Side-chain changes in a minibinder against a Thermotogaceae epimerase/dehydratase

The target was an NAD-dependent epimerase/dehydratase from Thermotogaceae, or possibly one domain of it. Its site comprised a largely hydrophobic helical surface and neighbouring loops, bordered by lysines and arginines.

Target sequence: MILVTGSTGHLGNVLVRFLVARGYSVKAMVAPFEDTKPIENLPLQIVQGDIRDHDFVVNSSKDVEAVFHLAATISILGKKKTVYDVNVNGTKNVISACIKNKIGKLVYVSSIHAFSDQKPGSLIDESIPIDPKKVKGDYAKSKAMATLEVLKASKEAIDTVVICPTGIIGPYDWRISEMGKLLILYSKGLLKVGVDGSFDFVDVRDVANVLISAYEKNEWGEIFIASGHHTTVRALIQMLEKIRKKRSVNVFLSKYIAYPISLLTALYYFAAKKRPLLTPYSVYTLSRNYIYSNKKASEKLGYNPRNLQESLKDAIQWFEDNGYLKPANGNLRKNTRMHLSLDK

Starting binder, 93 residues with four helices: DDDDDDDDEAVFAFLLDKLEDVVDKFKEKRDKKKKKKDDDDDDVDDVIDMYLDDDDEGEVFLKSMDFFLERFKNGSFSSRMVFKIIMALVDVF

In silico complex, binder last:
């Protein structure tokens, strides 16, 4: 029996699909009041409860041989403390449950945001320190803190492996991730403004595969970057234009204009409760222009992330098939579903 | 509609005033190099603290704010156009 936390998230539902397809027995941990629709037709056990509840996590992990810990939160409006409670204390609860129930194997999903800040344009690999005092933003700090707890446990009590993905995209985006939202808005012609910069994007299916590879190949005590492709915002928009046969973005802001605009949209949120698409943290992230090396994952885990344009095409097709988008000037109908391999 | 334009101008004037407060707070903290306050978990303080630790990016941030505010005071930027850009960057889901 394998326990997966965060099973209804974008990565989580793909991971549990891939584990079931490979013949693993899966126990899916789902947050309270979360919709189980992403996983409800899969042959797995569902346990619903709060990762912050130590007794729940311990009791739910009985008769479990390994844990894939994906549960995290990126923000809760006005509840900064909750980000740390979920991401750090929740992770401590998972570690404690592994020790108490003699679960010897933990696969932890961190983030490339956990790596200490470097000069713009730097090559980031696994030699970069994890230091919560040297990252920006509560999400990044909480992931760095949780990663250090997992690495400490690896030296003392349980076999752990840490996987740090970049920006996840792809199909099976049931809850509509931040990237999924941008794809939908672009496809509807509602995304009018872009920001110059770059980031790294990776297919959810390739991240799910490398999590399983890390578990199966016994690469314990290691940390791996699961990056995809370094991409400018302009290049990303050009790929979307090619896929949709439609120009939506007409203006690209330099960071010098994007910073004040991002603050104005954040200030507007406090007044009007309209969530911004662009935040000061987003502008900062896009301005770093980091290159994230996946060389270690490639060499040790056989990691080979698929082409970004293919990932974008599949994500958009999934949204069309599931009623989030009308088919682009195409022949595809809502009733024609894209069937994705559970092994890919 | 002229009535919609007047409402947009009032909202934007309010937001611009708040932006000036943020810039002034940044300059004050940077000049004094004070320790981060830990008791006010507001998002503005988080933004300020994010740029205080990176002298190069902090300089770009401050210059960007000063440039933007100066163009408004001189009348070079249309508040209507900028407000439309802000509205294009608000979640419409």
């Amino acid at each position: 029996m394998i326990l997966v936390t965060g099973s209804t998230g974008h990565l989580g539902n793909v991971l549990v699909r891939f584990l079931v397809a490979r013949g693993y027995s899966v126990k899916a941990m789902v947050a309270p009041f979360e919709d189980t629709k992403p996983i409800e037709n899969l042959p797995l056990q569902i346990v619903q409860g709060d990762i912050r509840d130590h007794d729940f996590v311990v009791n739910s992990s009985k008769d479990v041989e390994a844990v894939f810990h994906l549960a995290a939160t990126i923000s809760i409006l006005g509840k900064k403390k909750t980000v740390y409670d979920v991401n750090v204390n929740g992770t401590k609860n998972v570690i404690s449950a592994c020790i108490k129930n003699k679960i010897g194997k933990l696969v932890y999903v961190s983030s490339i945001h956990a790596f200490s800040d470097q000069k713009p344009g730097s090559l980031i690999d696994e030699s970069i320190p994890i230091d919560p005092k040297k990252v920006k933003g509560d999400y990044a700090k909480s992931k760095a803190m949780a990663t250090l707890e997992v690495l400490k446990a690896s030296k003392e009590a349980i076999d752990t492996v840490v996987i740090c993905p970049t920006g996840i995209i792809g199909p099976y985006d049931w809850r509509i991730s931040e990237m999924g939202k941008l794809l939908i808005l672009y496809s509807k012609g509602l995304l009018k403004v872009g920001v110059d910069g770059s980031f790294d994007f990776v297919d959810v299916r390739d991240v799910a595969n490398v999590l399983i590879s890390a578990y199966e190949k016994n690469e314990w005590g290691e940390i791996f970057i699961a990056s995809g492709h370094h991409t400018t915002v302009r290049a990303l928009i050009q790929m979307l234009e090619k896929i949709r046969k439609k120009r939506s973005v007409n203006v690209f802001l330099s960071k010098y204009i994007a910073y004040p605009i991002s603050l104005l949209t954040a200030l507007y949120y406090f007044a009007a409760k309209k969530r911004p698409l662009l935040t000061p943290y987003s502008v900062y992230t896009l301005s770093r222009n980091y290159i994230y090396s996946n060389k270690k994952a490639s060499e040790k885990l056989g990691y080979n992330p698929r082409n970004l344009q293919e990932s974008l095409k599949d994500a958009i097709q999934w949204f069309e098939d599931n009623g989030y988008l009308k088919p682009a000037n195409g022949n595809l109908r809502k009733n024609t579903r894209m069937h994705l391999s559970l092994d890919k | 509609d002229d009535d919609d334009d007047d409402d947009d101008e009032a909202v934007f004037a309010f937001l611009l005033d708040k932006l000036e407060d943020v810039v002034d707070k940044f300059k004050e903290k940077r000049d004094k190099k004070k320790k981060k306050k830990d008791d006010d978990d507001d998002d503005v303080d988080d933004v300020i603290d994010m740029y205080l630790d990176d002298d190069d990016e902090g300089e770009v941030f401050l210059k960007s704010m000063d440039f933007f505010l100066e163009r408004f005071k001189n009348g070079s930027f249309s508040s209507r156009m900028v407000f439309k850009i802000i509205m294009a960057l608000v979640d419409v889901f």

All structures and shifts in binding described here were computed, and none was measured experimentally.

1. The first trial changed Val44 to Leu in binder helix 2, where the valine only grazed target Leu267. Computed binding was essentially unchanged, and the starting design remained the running best. Leucine packed against Leu267, but binder Met50 lost a backbone hydrogen bond to target Lys136, perhaps offsetting the gain.

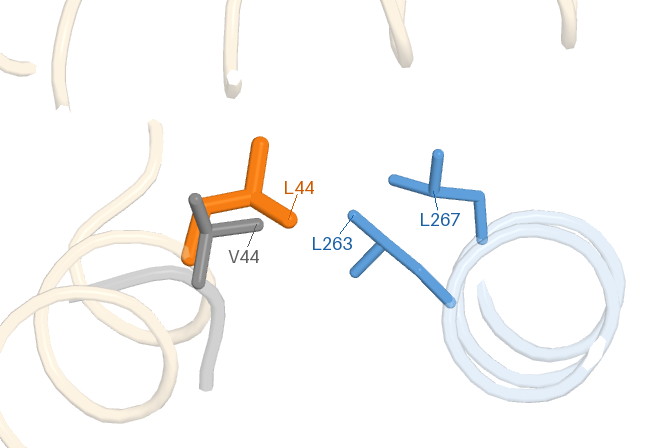
Val44 to Leu beside target Leu263 and Leu267, with the old side chain in gray, the new one in orange and target residues in blue. Each close-up shows one of several predicted models, with close polar atoms joined by dashes; some don't hold up in repeat predictions, and the text doesn't count them.

2. In helix 1, binder Phe12, which lightly brushed target Leu264, was changed to Val. The variant was a better predicted binder and became the running best. Valine made no lasting target contact, but binder Leu16 now met Leu264 and binder Ile86 reached target Tyr268, although binder Glu57 lost its salt bridge to target Lys255. Removing a bulky, little-used ring may have let other side chains settle closer.

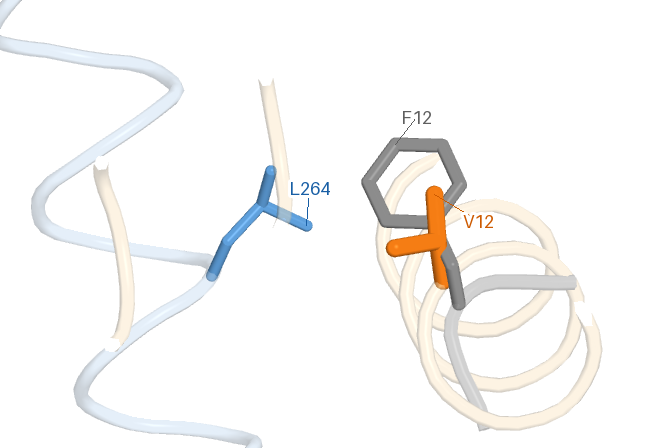
Phe12 to Val, shown with target Leu264.

3. Binder Leu19, resting on target Leu263 and Leu264 from helix 1, was changed to Ile. Computed binding went down, and leucine was retained. Isoleucine kept both contacts and added target Pro260, while binder Leu16 came away from Leu264. Branching next to the backbone may have suited this helical position poorly and disturbed the adjacent packing.

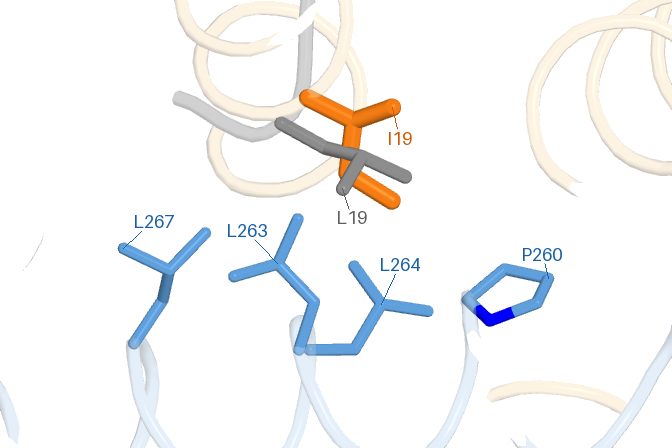
Leu19 to Ile among target Pro260, Leu263, Leu264 and Leu267.

4. This trial combined Met65 to Asn in binder helix 3 with Ile86 to Val in helix 4. The methionine had lain against target Tyr259, Pro260 and Leu263, and the isoleucine against Leu264, Thr265 and Tyr268. The pair came out far behind in the prediction and was discarded. The binder could not be placed reliably, leaving its new contacts unknown. A polar amide on a hydrophobic patch was a plausible cause, but the two changes were not separated.

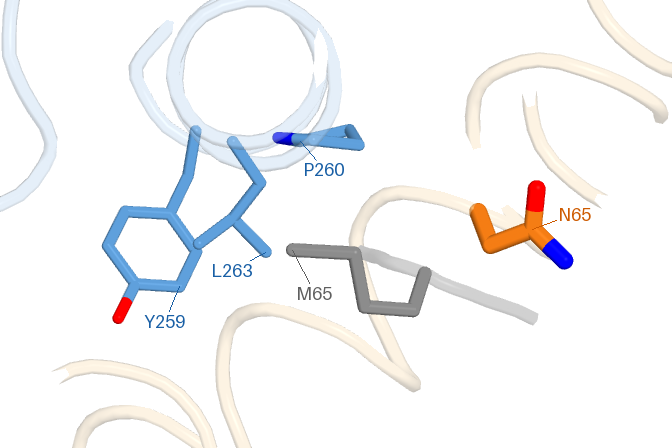
Met65 to Asn, shown with target Tyr259, Pro260 and Leu263.

5. Glu57 to Thr in binder helix 3 was paired with Asp91 to Leu in the tail. Glu57 had hydrogen-bonded to target Tyr259, touched Tyr284 and formed a salt bridge with Arg288. Asp91 had a salt bridge to target Lys181, a backbone hydrogen bond to Arg275 and contact with Leu277. The result was a poorer predicted binder and was not kept. Threonine lay against target Lys136 and Tyr284, while leucine scarcely reached Lys274. Losing acidic partners for the site's basic rim probably mattered, though neither change could be blamed individually.

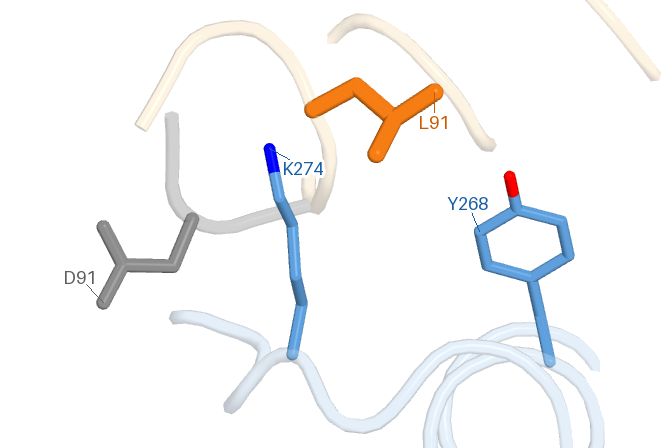
Asp91 to Leu near target Tyr268 and Lys274, with the old binder superimposed on the new pose.

6. Binder Asp40, a loop residue without persistent target contact, was changed to Glu. Computed binding held level, so the running best stood. Glutamate also stayed clear of the target, consistent with a conservative change outside the interface.

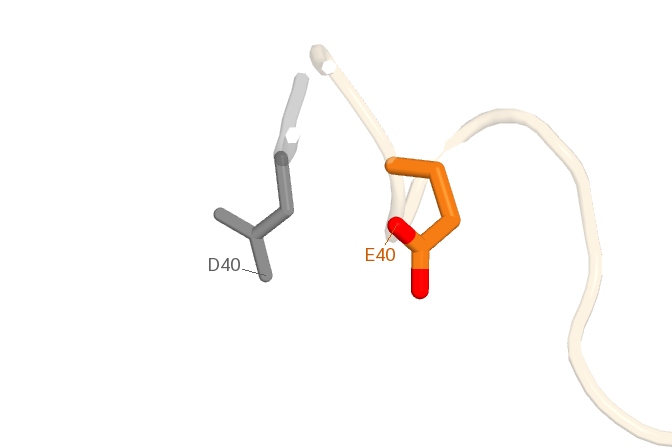
Asp40 to Glu, with no target residue near enough to be drawn.

7. Lys18 in binder helix 1, which leaned on target Leu267, was changed to Gly. The two designs came out about even in the prediction, and lysine stayed. Glycine retained only a marginal contact with Leu267, suggesting that the lysine's packing contributed little.

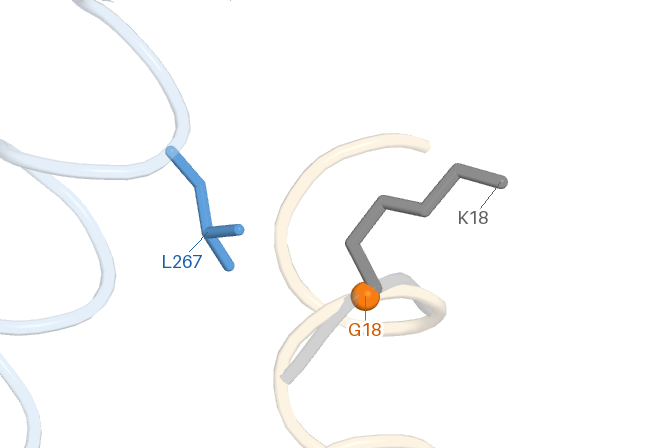
Lys18 to Gly beside target Leu267.

8. Binder Leu19, still packed against target Leu263 and Leu264, was changed to Met. Computed binding went up, and this design became the running best. Methionine added target Pro260, as isoleucine had, but without displacing binder Leu16 from Leu264. Elsewhere, binder Tyr51 gained packing with target Pro280, and binder Glu57 met target Tyr259 and recovered its Lys255 salt bridge, while binder Met50 lost its backbone hydrogen bond. A flexible, unbranched chain probably filled this space with less disturbance to its neighbours.

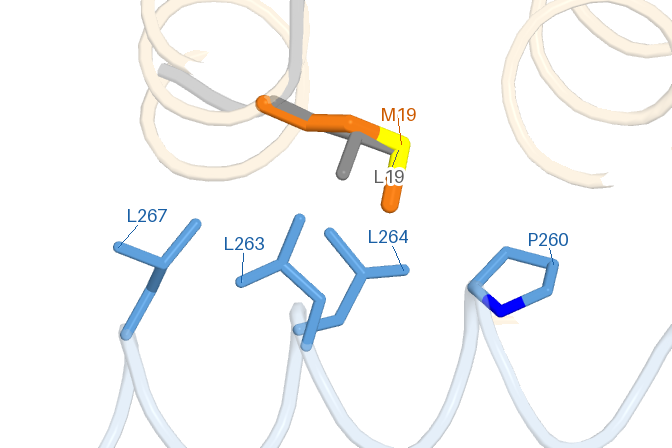
Leu19 to Met among target Pro260, Leu263, Leu264 and Leu267.

9. In the binder's tail, Val90, which contacted target Tyr268 and Lys274, was changed to Thr. Predicted binding hardly moved, and the change was not adopted. Threonine kept both contacts, presumably because it closely resembles valine in size and shape.

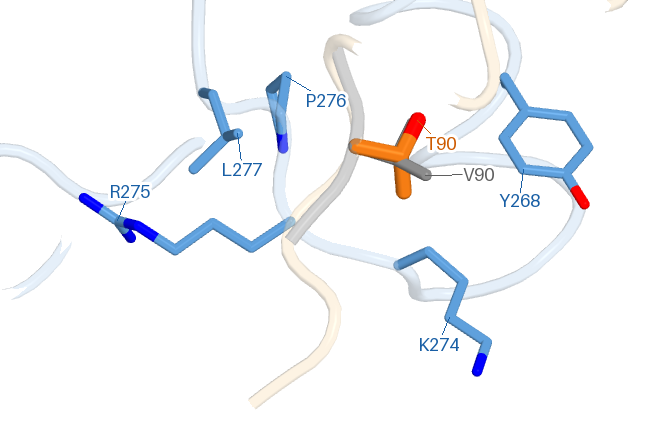
Val90 to Thr, shown with target Tyr268 and the loop from Lys274 to Leu277.

10. Binder Leu15, lying against target Leu267 and Tyr268 from helix 1, was changed to Lys. Computed binding went down sharply, and leucine was kept. Lysine still touched both residues and hydrogen-bonded to the Leu267 backbone. However, binder Lys18 left Leu267, and binder Val90 exchanged target Tyr268 and Lys274 for Tyr269. The cost of placing a charge on a hydrophobic surface probably outweighed the new bond.

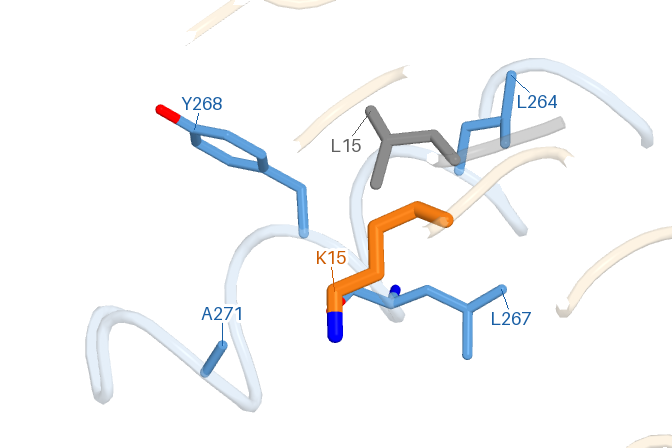
Leu15 to Lys near target Leu264, Leu267, Tyr268 and Ala271.

11. Ile85 in binder helix 4, which touched target Ile261, was changed to Leu. The variant was a comparable predicted binder and did not replace the running best. Leucine preserved the contact and apparently served equally well, although binder Lys18 slipped off target Leu267.

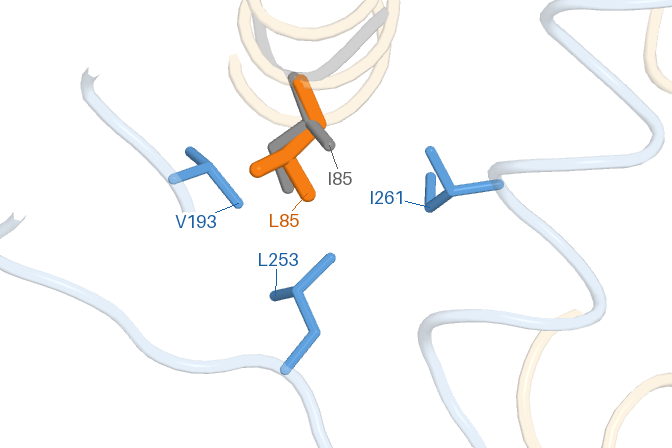
Ile85 to Leu near target Val193, Leu253 and Ile261.

12. Binder Asp40 to Glu was repeated alongside Asp43 to Leu in helix 2. Asp40 had no stable target partner, whereas Asp43 rested on target Phe270. This was a much poorer predicted binder, and both changes were dropped. Glu40 remained unengaged, Leu43 spread across target Ala266, Leu267 and Phe270, and binder Lys18 lost Leu267. Since Asp40 to Glu had been neutral on an earlier design, Leu43 was the likelier cause. Its added contacts did not explain the decline, although removing a negative charge near the basic rim may have contributed.

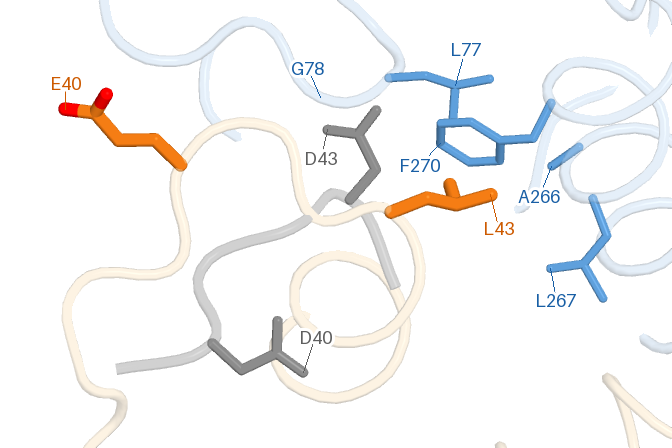
Asp43 to Leu and Asp40 to Glu, shown with target Leu77, Gly78, Ala266, Leu267 and Phe270.

13. Binder Ile85, in contact with target Ile261, was next changed to Met. Computed binding stayed about the same, and isoleucine remained. Methionine touched both Ile261 and target Leu253, while binder Ala88 and Leu89 gained target Val193 and Ile261 respectively, and binder Lys18 lost Leu267. Extra packing in this corner seemed to offer little net benefit.

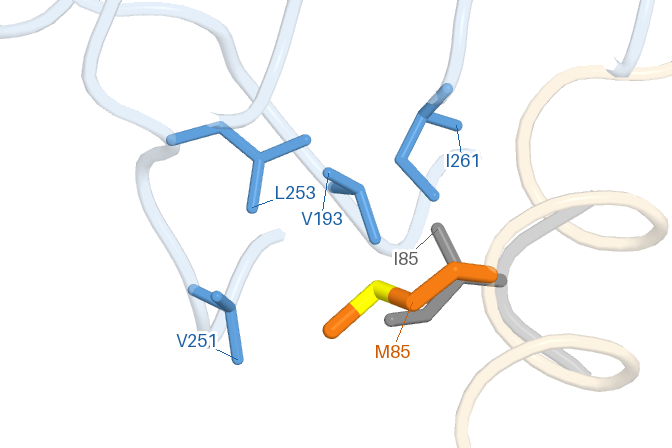
Ile85 to Met among target Val193, Val251, Leu253 and Ile261.

14. Tyr51 to Phe in binder helix 2 was combined with Ile86 to Val. The tyrosine had contacted target Tyr259, Pro280 and Tyr284 and hydrogen-bonded to the Pro280 backbone, while the isoleucine touched Leu264, Thr265 and Tyr268. The pair came out ahead in the prediction and entered the running best. Phenylalanine kept only the packing with Tyr259 and Pro280, and valine only that with Leu264 and Thr265. The contacts did not account for the gain, and neither change could be credited alone. The tolerance of Val86 here did suggest that Asn65 had been the greater problem in trial 4.

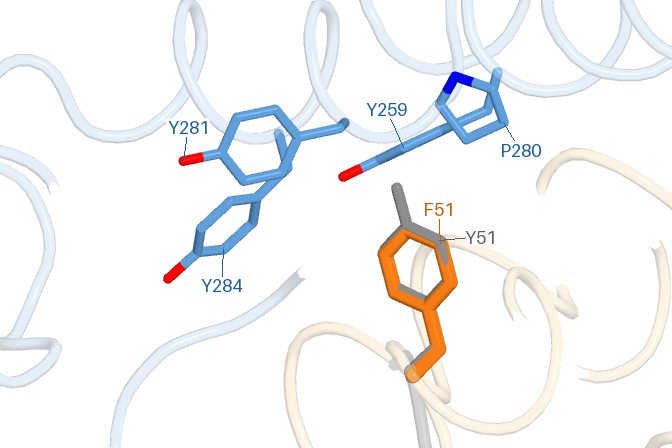
Tyr51 to Phe among target Tyr259, Pro280, Tyr281 and Tyr284.

15. Met87 in binder helix 4, which lay on target Tyr268, was changed to Asn. The variant came out behind in the prediction and was set aside. Asparagine only skimmed Tyr268. Binder Val86 gained contact with that ring, but binder Leu89 lost target Val193 and binder Asp91 lost target Leu277. A short polar side chain probably covered the aromatic surface less well, loosening the nearby tail.

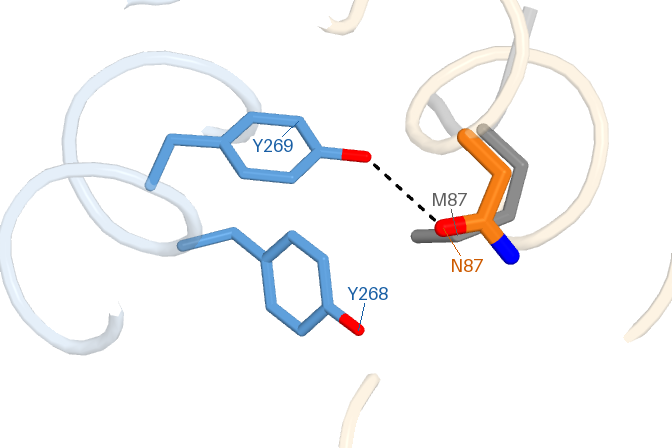
Met87 to Asn beside target Tyr268 and Tyr269.

16. Val82 to Ala in binder helix 4 was paired with Val90 to Ile. Val82 had made glancing contact with target Leu264, while Val90 now touched Thr265, Tyr268 and Lys274. Computed binding went down steeply, and neither change was kept. Alanine had no sustained target contact, and isoleucine traded Lys274 for Leu264. Binder Leu89 gained target Ile261, but binder Phe67 and Phe77 both left target Ile257, and binder Lys18 left Leu267. These distant losses suggested a shift of the whole binder, which either change might have caused.

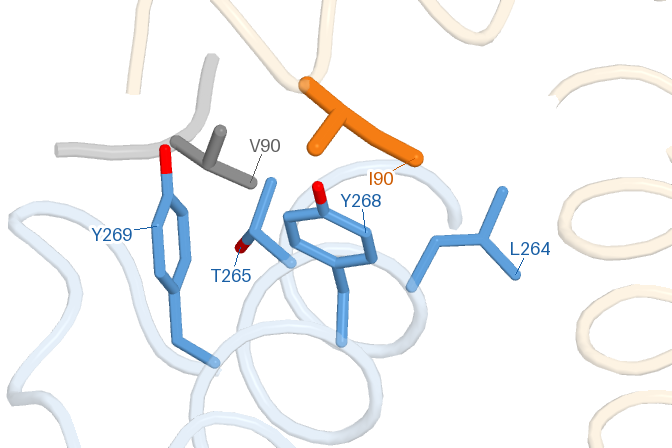
Val90 to Ile near target Leu264, Thr265, Tyr268 and Tyr269, with the old binder superimposed on the new pose.

The best design overall came from trial 14 and carried Phe12 to Val, Leu19 to Met, Tyr51 to Phe and Ile86 to Val. It was a far better predicted binder than the starting design, with a confidently modelled interface.

Final sequence: DDDDDDDDEAVVAFLLDKMEDVVDKFKEKRDKKKKKKDDDDDDVDDVIDMFLDDDDEGEVFLKSMDFFLERFKNGSFSSRMVFKIVMALVDVF

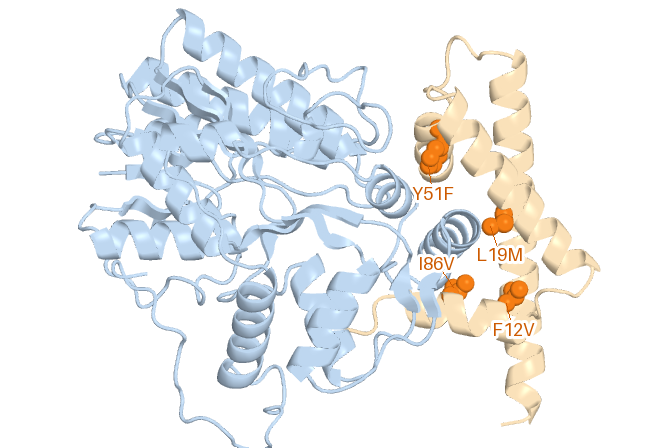
The final complex, with the target in pale blue, the binder in pale orange and side chains differing from the start as orange spheres.

Overall, the predictions favored hydrophobic coverage of the target helix from Tyr256 to Tyr268, supplied by binder Leu15, Leu16, Met19, Met65, Phe68 and Met87. They preferred flexible methionine at binder position 19, valine over phenylalanine at 12, and Phe51 together with Val86. Around this core, the favored design kept acidic side chains, with binder Asp46 facing target Lys80, Asp54 facing Lys136, Glu57 facing Lys255 and Arg288, and Asp91 facing Lys181. Binder positions 18, 40, 44 and 85 tolerated the single changes tried, as did position 90 with threonine. The predictions disfavored lysine at 15, isoleucine at 19 and asparagine at 87, and, from paired changes only, Asn65 with Val86, Thr57 with Leu91, Glu40 with Leu43, and Ala82 with Ile90. Added contacts alone were a poor guide to computed binding, which appeared to depend more on side chains that suited the local chemistry and left their neighbours well seated.